The binder, a nanobody, covers a mostly helical patch of a DNA starvation/stationary phase protection protein from Marispirochaeta, where nonpolar side chains lie among polar and charged ones. However plausible they look, all structures and binding effects here are computed, not measured.

Target: MTKIEKMAQLVADLNVLNTKFHNLHWNVTGPNFQQLHLLTEASYNDFLEKYDELTERMKMLGKLPPASVKKYLELTKVQELADKEYSAVEVLKNVLEAYKFLKEEFTELRSLADAEGDFVTLALAEGYIGEFDKQIWFVSSMQR

Starting nanobody: EVQLVESGGGLVQAGGSLRLSCVASGITIGNNLMAWYRQPPGNERDWVATIYRSGTAYADSVKGRFTVSRDNAKNTLYLQMNSLEPEDTATYYCWDWKKAIWGQGTLVTVSS

This is the structural model for those sequences.
């Protein structure tokens, strides 16, 4: 998979994760409802911000990024959730899985960018990885 | 570069009040999701309160006694702590979700 193909997939992933986290945001139940309601909202806003940044980085590289829901569903590795209610435990599990997935995928993008000497894309990926790494640690602590 | 610094801790008698501050530098706290956590002596870090642009949330143990707020002009997060109990004794930390950073903490001791 090329750097540009990985970027296109990640643009799709961030967009679909925004929808997935809206589902969690609306449908969380049980203890810590308001905490998780706010956390999932902050997360989906962050995913949308990164989605815009990564998409614009593709434009700066002179590439045509995916820009339609149909194309995002074709490219994404993210699995959507059913339209139903979720317990606090289920929400935290999904939040953790999403951040672990993003860390792994952006680590791959960093390697592809490094191999091509694309240091701006590398720096973008490294910044995201740093944030995800700490967020994984934080969410892991919440599951106890 | 990016830093959160807590202050306002100290010794207080049960029933008293304290206001904690968390001053941010290198980031604008604006509408970010931020939280207060506390670590009682010899225990794990417990969630206390969260603030985001859309609202606030509190742990059951502090509801009605603690209020989280922020002052964007001063780039500062606050925790107003009223009706303090000995069980509130802990080191209090602020947290910024977006940059995933902690402050270094401020100690609150509540005596009987």
């Amino acid at each position: 998979m090329t750097k540009i193909e990985k970027m296109a997939q990640l643009v799709a992933d961030l967009n679909v994760l925004n929808t997935k986290f809206h589902n969690l945001h609306w449908n969380v139940t049980g203890p810590n409802f308001q905490q998780l309601h706010l956390l999932t909202e902050a997360s989906y806003n962050d995913f949308l911000e990164k989605y815009d940044e990564l998409t614009e980085r593709m434009k700066m590289l002179g590439k045509l990024p995916p820009a339609s829901v149909k194309k995002y569903l074709e490219l994404t590795k993210v699995q959507e959730l059913a339209d139903k209610e979720y317990s606090a435990v289920e929400v935290l599990k999904n939040v953790l899985e999403a951040y672990k997935f993003l860390k792994e995928e952006f680590t791959e993008l960093r390697s592809l960018a490094d191999a091509e000497g694309d240091f701006v894309t590398l720096a973008l990926a490294e910044g995201y990885i740093g944030e995800f790494d700490k967020q994984i640690w934080f969410v892991s602590s919440m599951q106890r | 570069e990016v830093q959160l610094v807590e202050s306002g801790g100290g010794l207080v008698q049960a029933g008293g009040s304290l206001r904690l501050s968390c001053v941010a530098s290198g980031i604008t706290i604006g509408n970010n999701l931020m939280a207060w956590y506390r670590q009682p002596p010899g225990n794990e870090r417990d969630w206390v309160a969260t603030i985001y642009r859309s609202g606030t949330a509190y742990a059951d143990s502090v509801k009605g006694r603690f209020t989280v707020s922020r002052d964007n002009a001063k780039n500062t997060l606050y925790l107003q702590m009223n009706s303090l109990e000995p069980e509130d004794t802990a080191t209090y930390y602020c947290w910024d979700w977006k940059k995933a950073i902690w402050g270094q903490g401020t100690l609150v001791t509540v005596s009987s």

Numbering is sequential along each chain, with no antibody scheme. Every step edits the parent sequence, the best design up to that point.

## Step 1: Positions 58 and 100

Tyr58 to Ala replaces a CDR2 residue with no lasting target contact, and Ala100 to Met a CDR3 residue resting against the target's Lys134. Together they leave the predicted hold far looser than that of the parent sequence. No reliable pose emerges, so contacts cannot explain the loss.

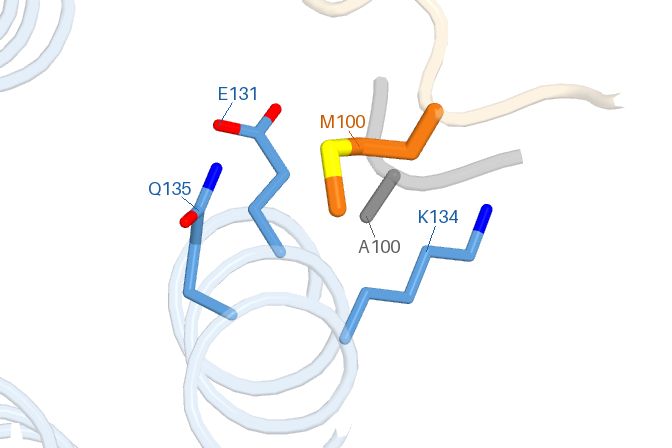
Ala100 to Met near the target's Glu131, Lys134 and Gln135, with the old side chain gray, the new one orange and target residues blue. Here and below, any dashes link polar atoms that lie close in one sampled model; the description keeps to bonds found in a majority of the models.

## Step 2: Positions 57 and 99

Ala57 to Val enlarges a CDR2 residue lying against the target's Gln34 and Gln35, while Lys99 to Arg changes one that grazes its Lys134. This variant is expected to be much less able to bind. Its placement is uncertain, but branched valine may crowd the glutamines.

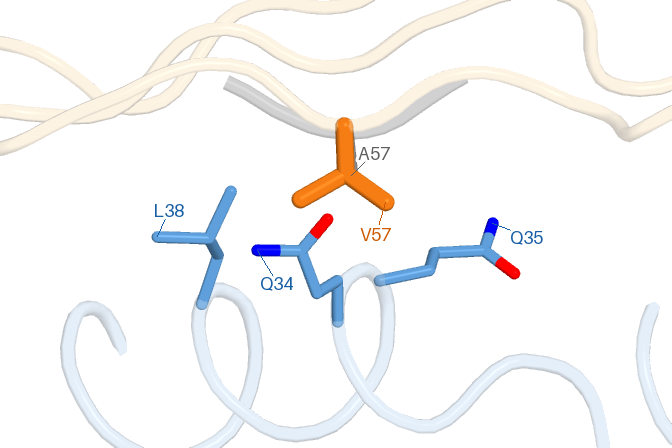
Ala57 to Val, laid onto the earlier pose, with the target's Gln34, Gln35 and Leu38.

## Step 3: Positions 97 and 101

In CDR3, Trp97 contacts the target's Leu39, Tyr99, Gln135, Phe138 and Val139, and Ile101 brushes its Lys134. Introduce Trp97 to Phe with Ile101 to Asn and you get a predicted improvement in binding, so both are carried forward. Phe97 sits against the target's Leu39, Ala42, Ser43 and Gln135, keeping a backbone hydrogen bond to Gln135, and Asn101 hydrogen-bonds to Lys134. Either the reseated ring or the new polar contact could be responsible.

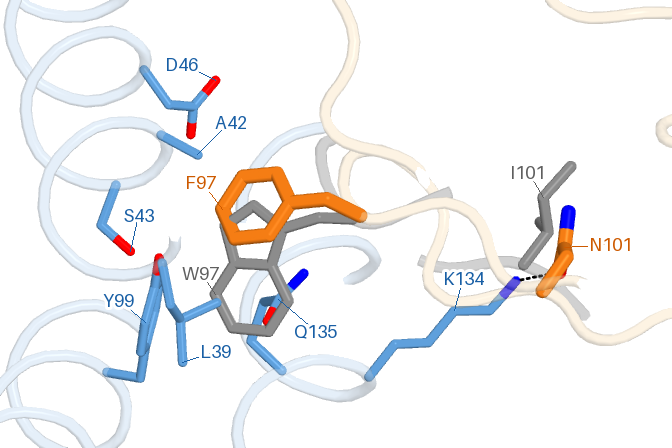
Trp97 to Phe and Ile101 to Asn, with target residues including Leu39, Ala42, Lys134 and Gln135.

## Step 4: Positions 53 and 97

Take Arg53 to Asp, where the arginine now only skims the target's Asn45, with Phe97 to Gln, which removes the ring lying by its Leu39 and Ala42. The pair hurts predicted binding. Asp53 finds no lasting partner, and Gln97 keeps only the backbone bond to the target's Gln135. Lost aromatic packing is a likely cause, though aspartate may also suit this acidic helix poorly.

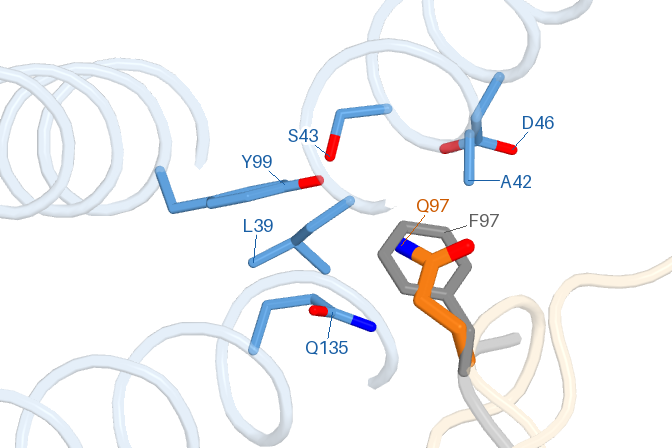
Phe97 to Gln, with target residues including Leu39, Ala42, Ser43 and Gln135.

## Step 5: Positions 32, 53, 97 and 100

The edits are Asn32 to Tyr, Arg53 to Lys, Phe97 to Trp and Ala100 to Met. Beforehand, the binder's Asn32 has no stable contact, Arg53 grazes the target's Asn45, Phe97 lies between its Leu39 and Gln135, and Ala100 meets its Lys134. Probably, the set leaves the binder binding more tightly in the model, and it becomes the parent sequence.

Trp97 contacts the target's Ala42, Ser43, Asp46 and Gln135, adding a hydrogen bond to Gln135, while Met100 reaches across Lys134, Gln135 and Phe138. Tyr32 stays unengaged, Lys53 remains marginal, and Asn101 loses its hydrogen bond. Fuller packing by the larger CDR3 side chains plausibly helps, but no edit is isolated.

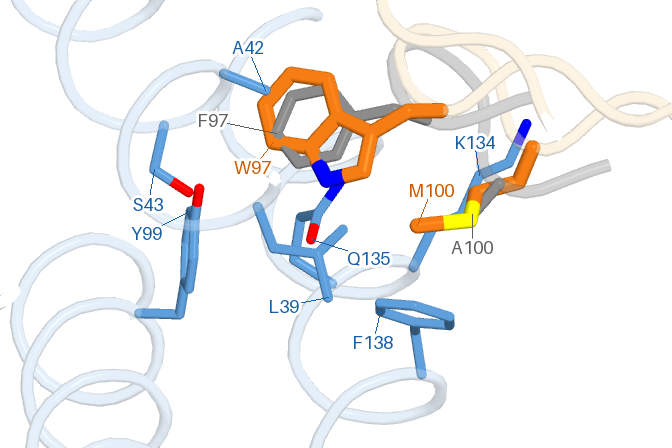
Phe97 to Trp and Ala100 to Met, with target residues including Ala42, Lys134, Gln135 and Phe138.

## Step 6: Positions 33, 52, 57 and 99

This step combines Leu33 to Phe, Tyr52 to Arg, Ala57 to Ser and Lys99 to Tyr. On the target, CDR1's Leu33 covers Leu38, Leu39 and Ala42; Tyr52 lies along Leu38, Glu41 and Ala42 and hydrogen-bonds to Asn45; Ala57 meets Gln34 and Gln35; and Lys99 bonds with Glu131 and Lys134. The computed hold becomes far looser. With no dependable pose and so much disturbed, the cause cannot be singled out.

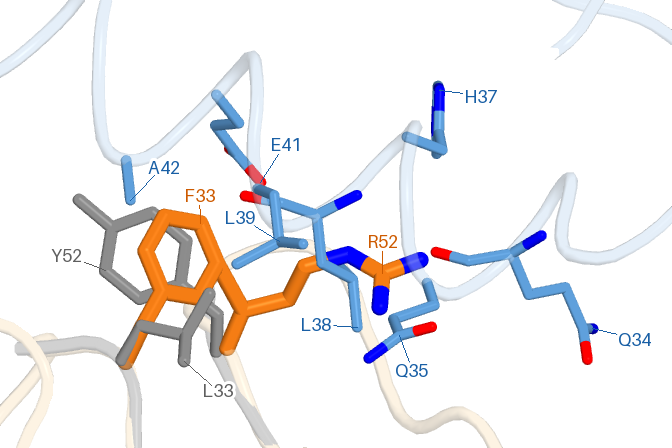
Tyr52 to Arg and Leu33 to Phe, laid onto the earlier pose, with target residues including Leu38, Leu39, Glu41 and Ala42.

## Step 7: Positions 33 and 98

Leu33 to Pro alters the contact with the target's Leu38, Leu39 and Ala42. Lys98 to Glu reverses a charge that forms salt bridges with its Asp46, Glu49 and Glu131, close to its Lys50. The variant is predicted to be much less able to bind, and cannot be placed reliably. Glutamate would probably be repelled by those acids, and proline may distort CDR1.

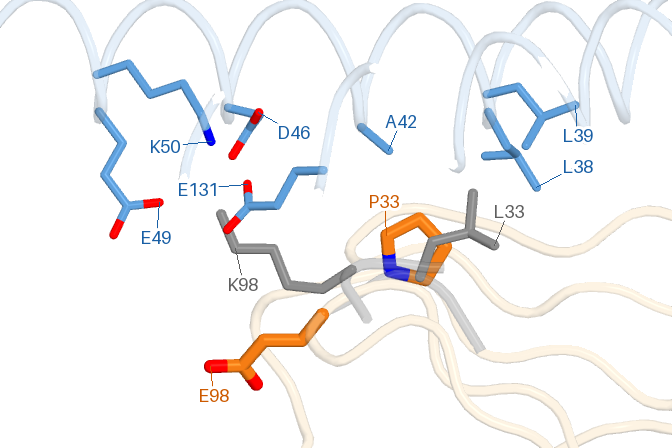
Lys98 to Glu and Leu33 to Pro, laid onto the earlier pose, with target residues including Leu39, Asp46, Glu49 and Glu131.

## Step 8: Positions 52 and 54

Tyr52 hydrogen-bonds to the target's Asn45, and Ser54 to its Glu41. Introduce Tyr52 to Phe and Ser54 to Gly, each removing a hydroxyl, and the result is a predicted decline in binding. Phe52 stays against the target's Glu41 and Ala42 but loses Leu38 and Asn45, while Gly54 holds Glu41 through the backbone only. At least one hydroxyl therefore seems useful.

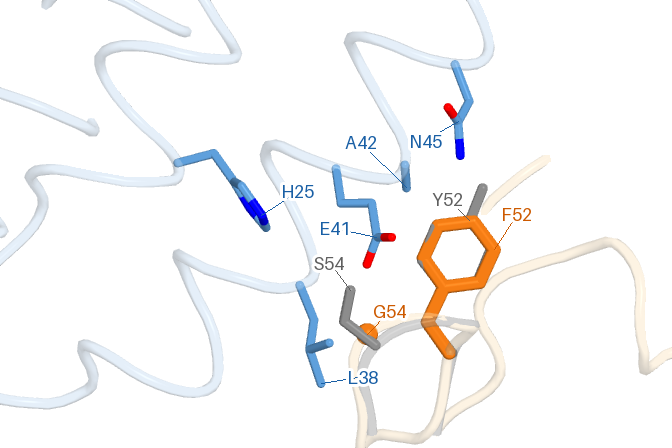
Tyr52 to Phe and Ser54 to Gly, with target residues including Leu38, Glu41 and Asn45.

## Step 9: Positions 33 and 56

Consider Leu33 to Gln, over the target's Leu38, Leu39 and Ala42, with Thr56 to Ser, which only brushes its Gln34 and Leu38. These edits badly hurt predicted binding. No trustworthy pose results, though an amide would be a poor partner for that nonpolar patch.

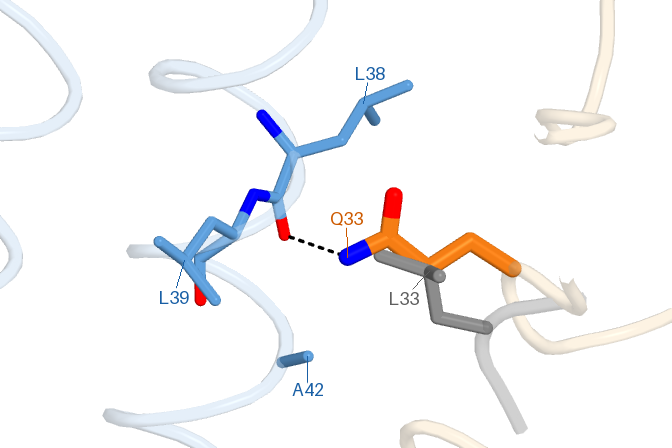
Leu33 to Gln, with the target's Leu38, Leu39 and Ala42.

## Step 10: Positions 33 and 54

Leu33 to Phe puts a ring at the same patch, and Ser54 to Asn replaces a hydrogen-bonding partner of the target's Glu41. The likely effect, as computed, is much weaker binding, with the pose unresolved. Position 33 may need leucine's shape as well as its hydrophobicity, although it never changes alone.

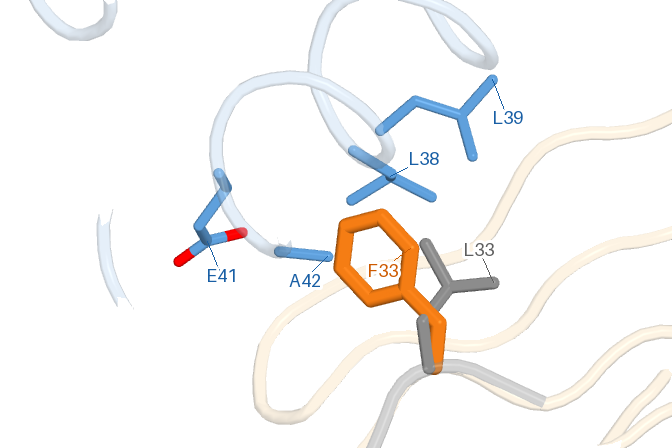
Leu33 to Phe, laid onto the earlier pose, with the target's Leu38, Leu39, Glu41 and Ala42.

## Step 11: Positions 55 and 58

Gly55 to Glu adds a side chain where CDR2 grazes the target's Leu38, and Tyr58 to Ala removes an unengaged ring. The predicted hold is tighter, and both edits join the parent sequence.

Glu55 rests on the target's Leu38, despite the like charge of nearby Glu41, and Ala58 brushes Gln34. In the framework, Tyr37 gains a hydrogen bond to the target's Gln35, and Trp47 and Asp60 engage its Asn32. Meanwhile Ser54 lets go of Glu41, and Tyr52 of Leu38. The gain may come from a small reseating of the binder. Ala58 and Met100, unfavorable together in step 1, now coexist, so context evidently matters.

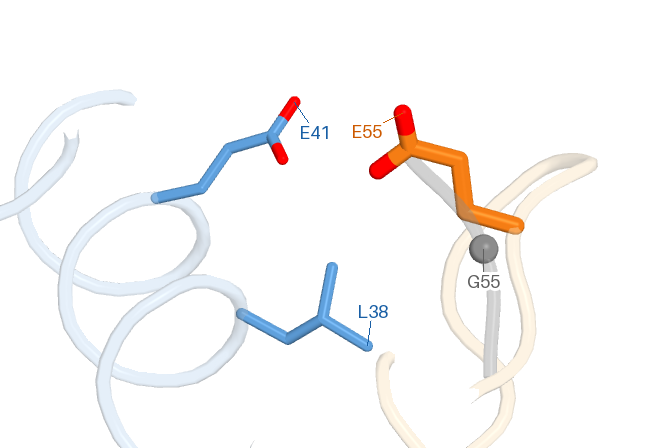
Gly55 to Glu, with the target's Leu38 and Glu41.

## Step 12: Positions 53 and 99

Lys53 to Thr changes a residue skimming the target's Asn45, and Lys99 to Asp one whose backbone bonds to its Lys134. The variant is expected to be about as able to bind, and the parent sequence stays. Thr53 has no lasting contact and Asp99 only grazes Lys134, suggesting that neither lysine is essential.

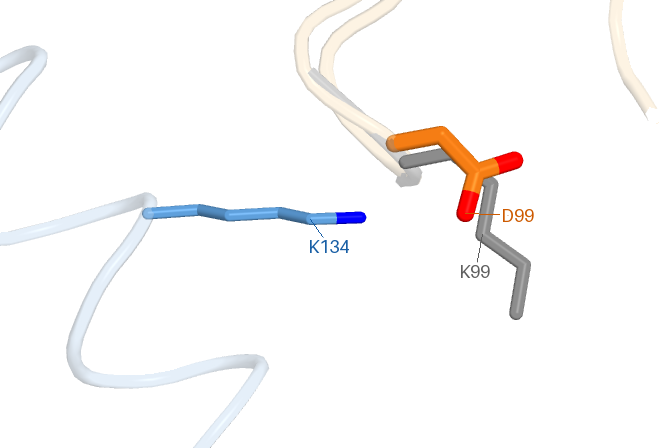
Lys99 to Asp, with the target's Lys134.

## Step 13: Positions 95 and 97

Trp95 lies against the target's Leu39 and Phe138, and Trp97 against its Ala42, Ser43, Asp46 and Gln135. Introduce Trp95 to Val with Trp97 to Gln and you get a steep decline in predicted binding. Val95 loses touch, Gln97 makes only a backbone bond to the target's Gln135 and a contact with Phe138, and the framework releases the target's Asn32. The smaller side chains probably cannot fill the space the indoles occupied.

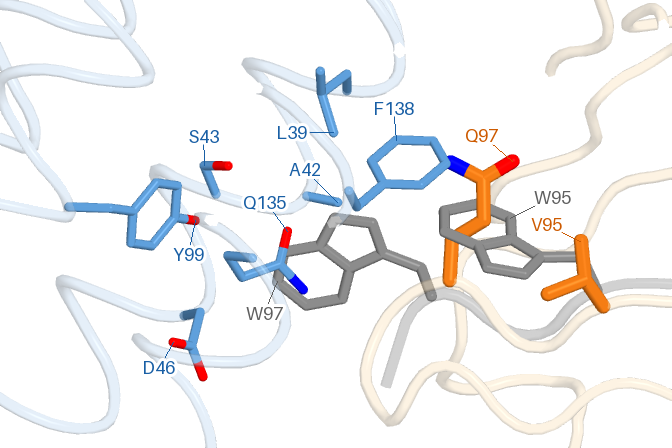
Trp97 to Gln and Trp95 to Val, with target residues including Leu39, Ala42, Gln135 and Phe138.

## Step 14: Positions 97 and 100

Now take Trp97 to Ala and Met100 to Ser, shortening side chains that together span the target's Ala42, Ser43, Asp46, Lys134, Gln135 and Phe138. This greatly harms predicted binding. The pose is uncertain, but losing so much nonpolar surface is a reasonable explanation.

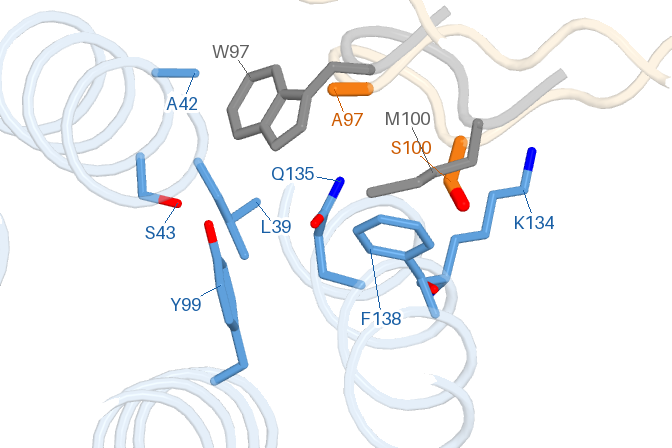
Trp97 to Ala and Met100 to Ser, with target residues including Ala42, Lys134, Gln135 and Phe138.

## Step 15: Positions 57 and 95

Ala57 to His enlarges the residue beside the target's Gln34, and Trp95 to Ile removes the ring against its Leu39 and Phe138. In all likelihood, the modelled binder holds on far less tightly. No clear pose forms; crowding at 57, a gap at 95, or both could be responsible.

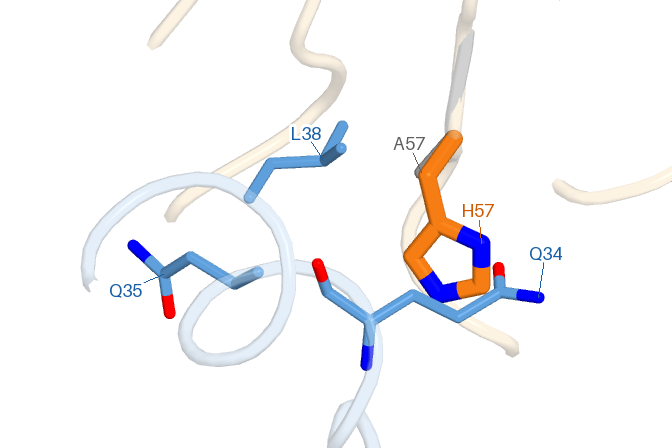
Ala57 to His, laid onto the earlier pose, with the target's Gln34, Gln35 and Leu38.

## What the target wants

The best design comes from step 11, with a confidently modelled interface and far better predicted binding than the start. It carries Asn32 to Tyr, Arg53 to Lys, Gly55 to Glu, Tyr58 to Ala, Ala100 to Met and Ile101 to Asn, with Trp97 restored.

Final nanobody: EVQLVESGGGLVQAGGSLRLSCVASGITIGNYLMAWYRQPPGNERDWVATIYKSETAAADSVKGRFTVSRDNAKNTLYLQMNSLEPEDTATYYCWDWKKMNWGQGTLVTVSS

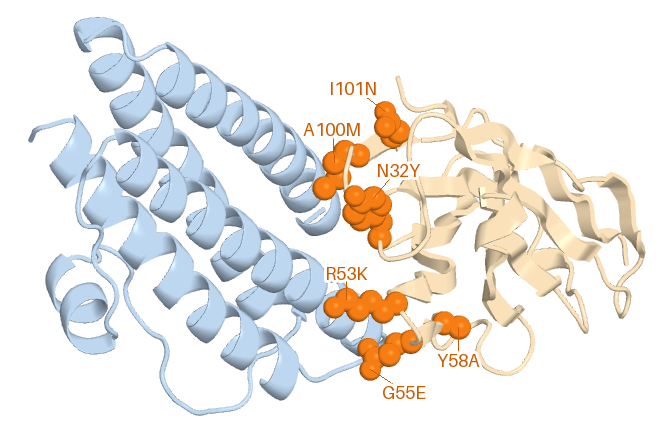
The final complex, with the target pale blue, the binder pale orange and side chains that differ from the start as orange spheres.

Since edits always come in groups, preferences at single positions are inferences. The predictions favor a nonpolar core: Leu33 on the target's Leu38, Leu39 and Ala42, Trp95 on its Leu39 and Phe138, an aromatic residue at 97 beside its Gln135, and Met100 reaching its Phe138. Around that core, they favor Tyr52 bonding to the target's Asn45, a positive charge at 98 facing its Asp46, a small alanine at 57, and Glu55 with Ala58, which accompany added framework contacts to its Asn32 and Gln35. Positions 53 and 99 appear more tolerant. They argue against replacing Leu33, putting small or polar residues in place of the rings at 95 and 97, enlarging Ala57, or making position 98 acidic.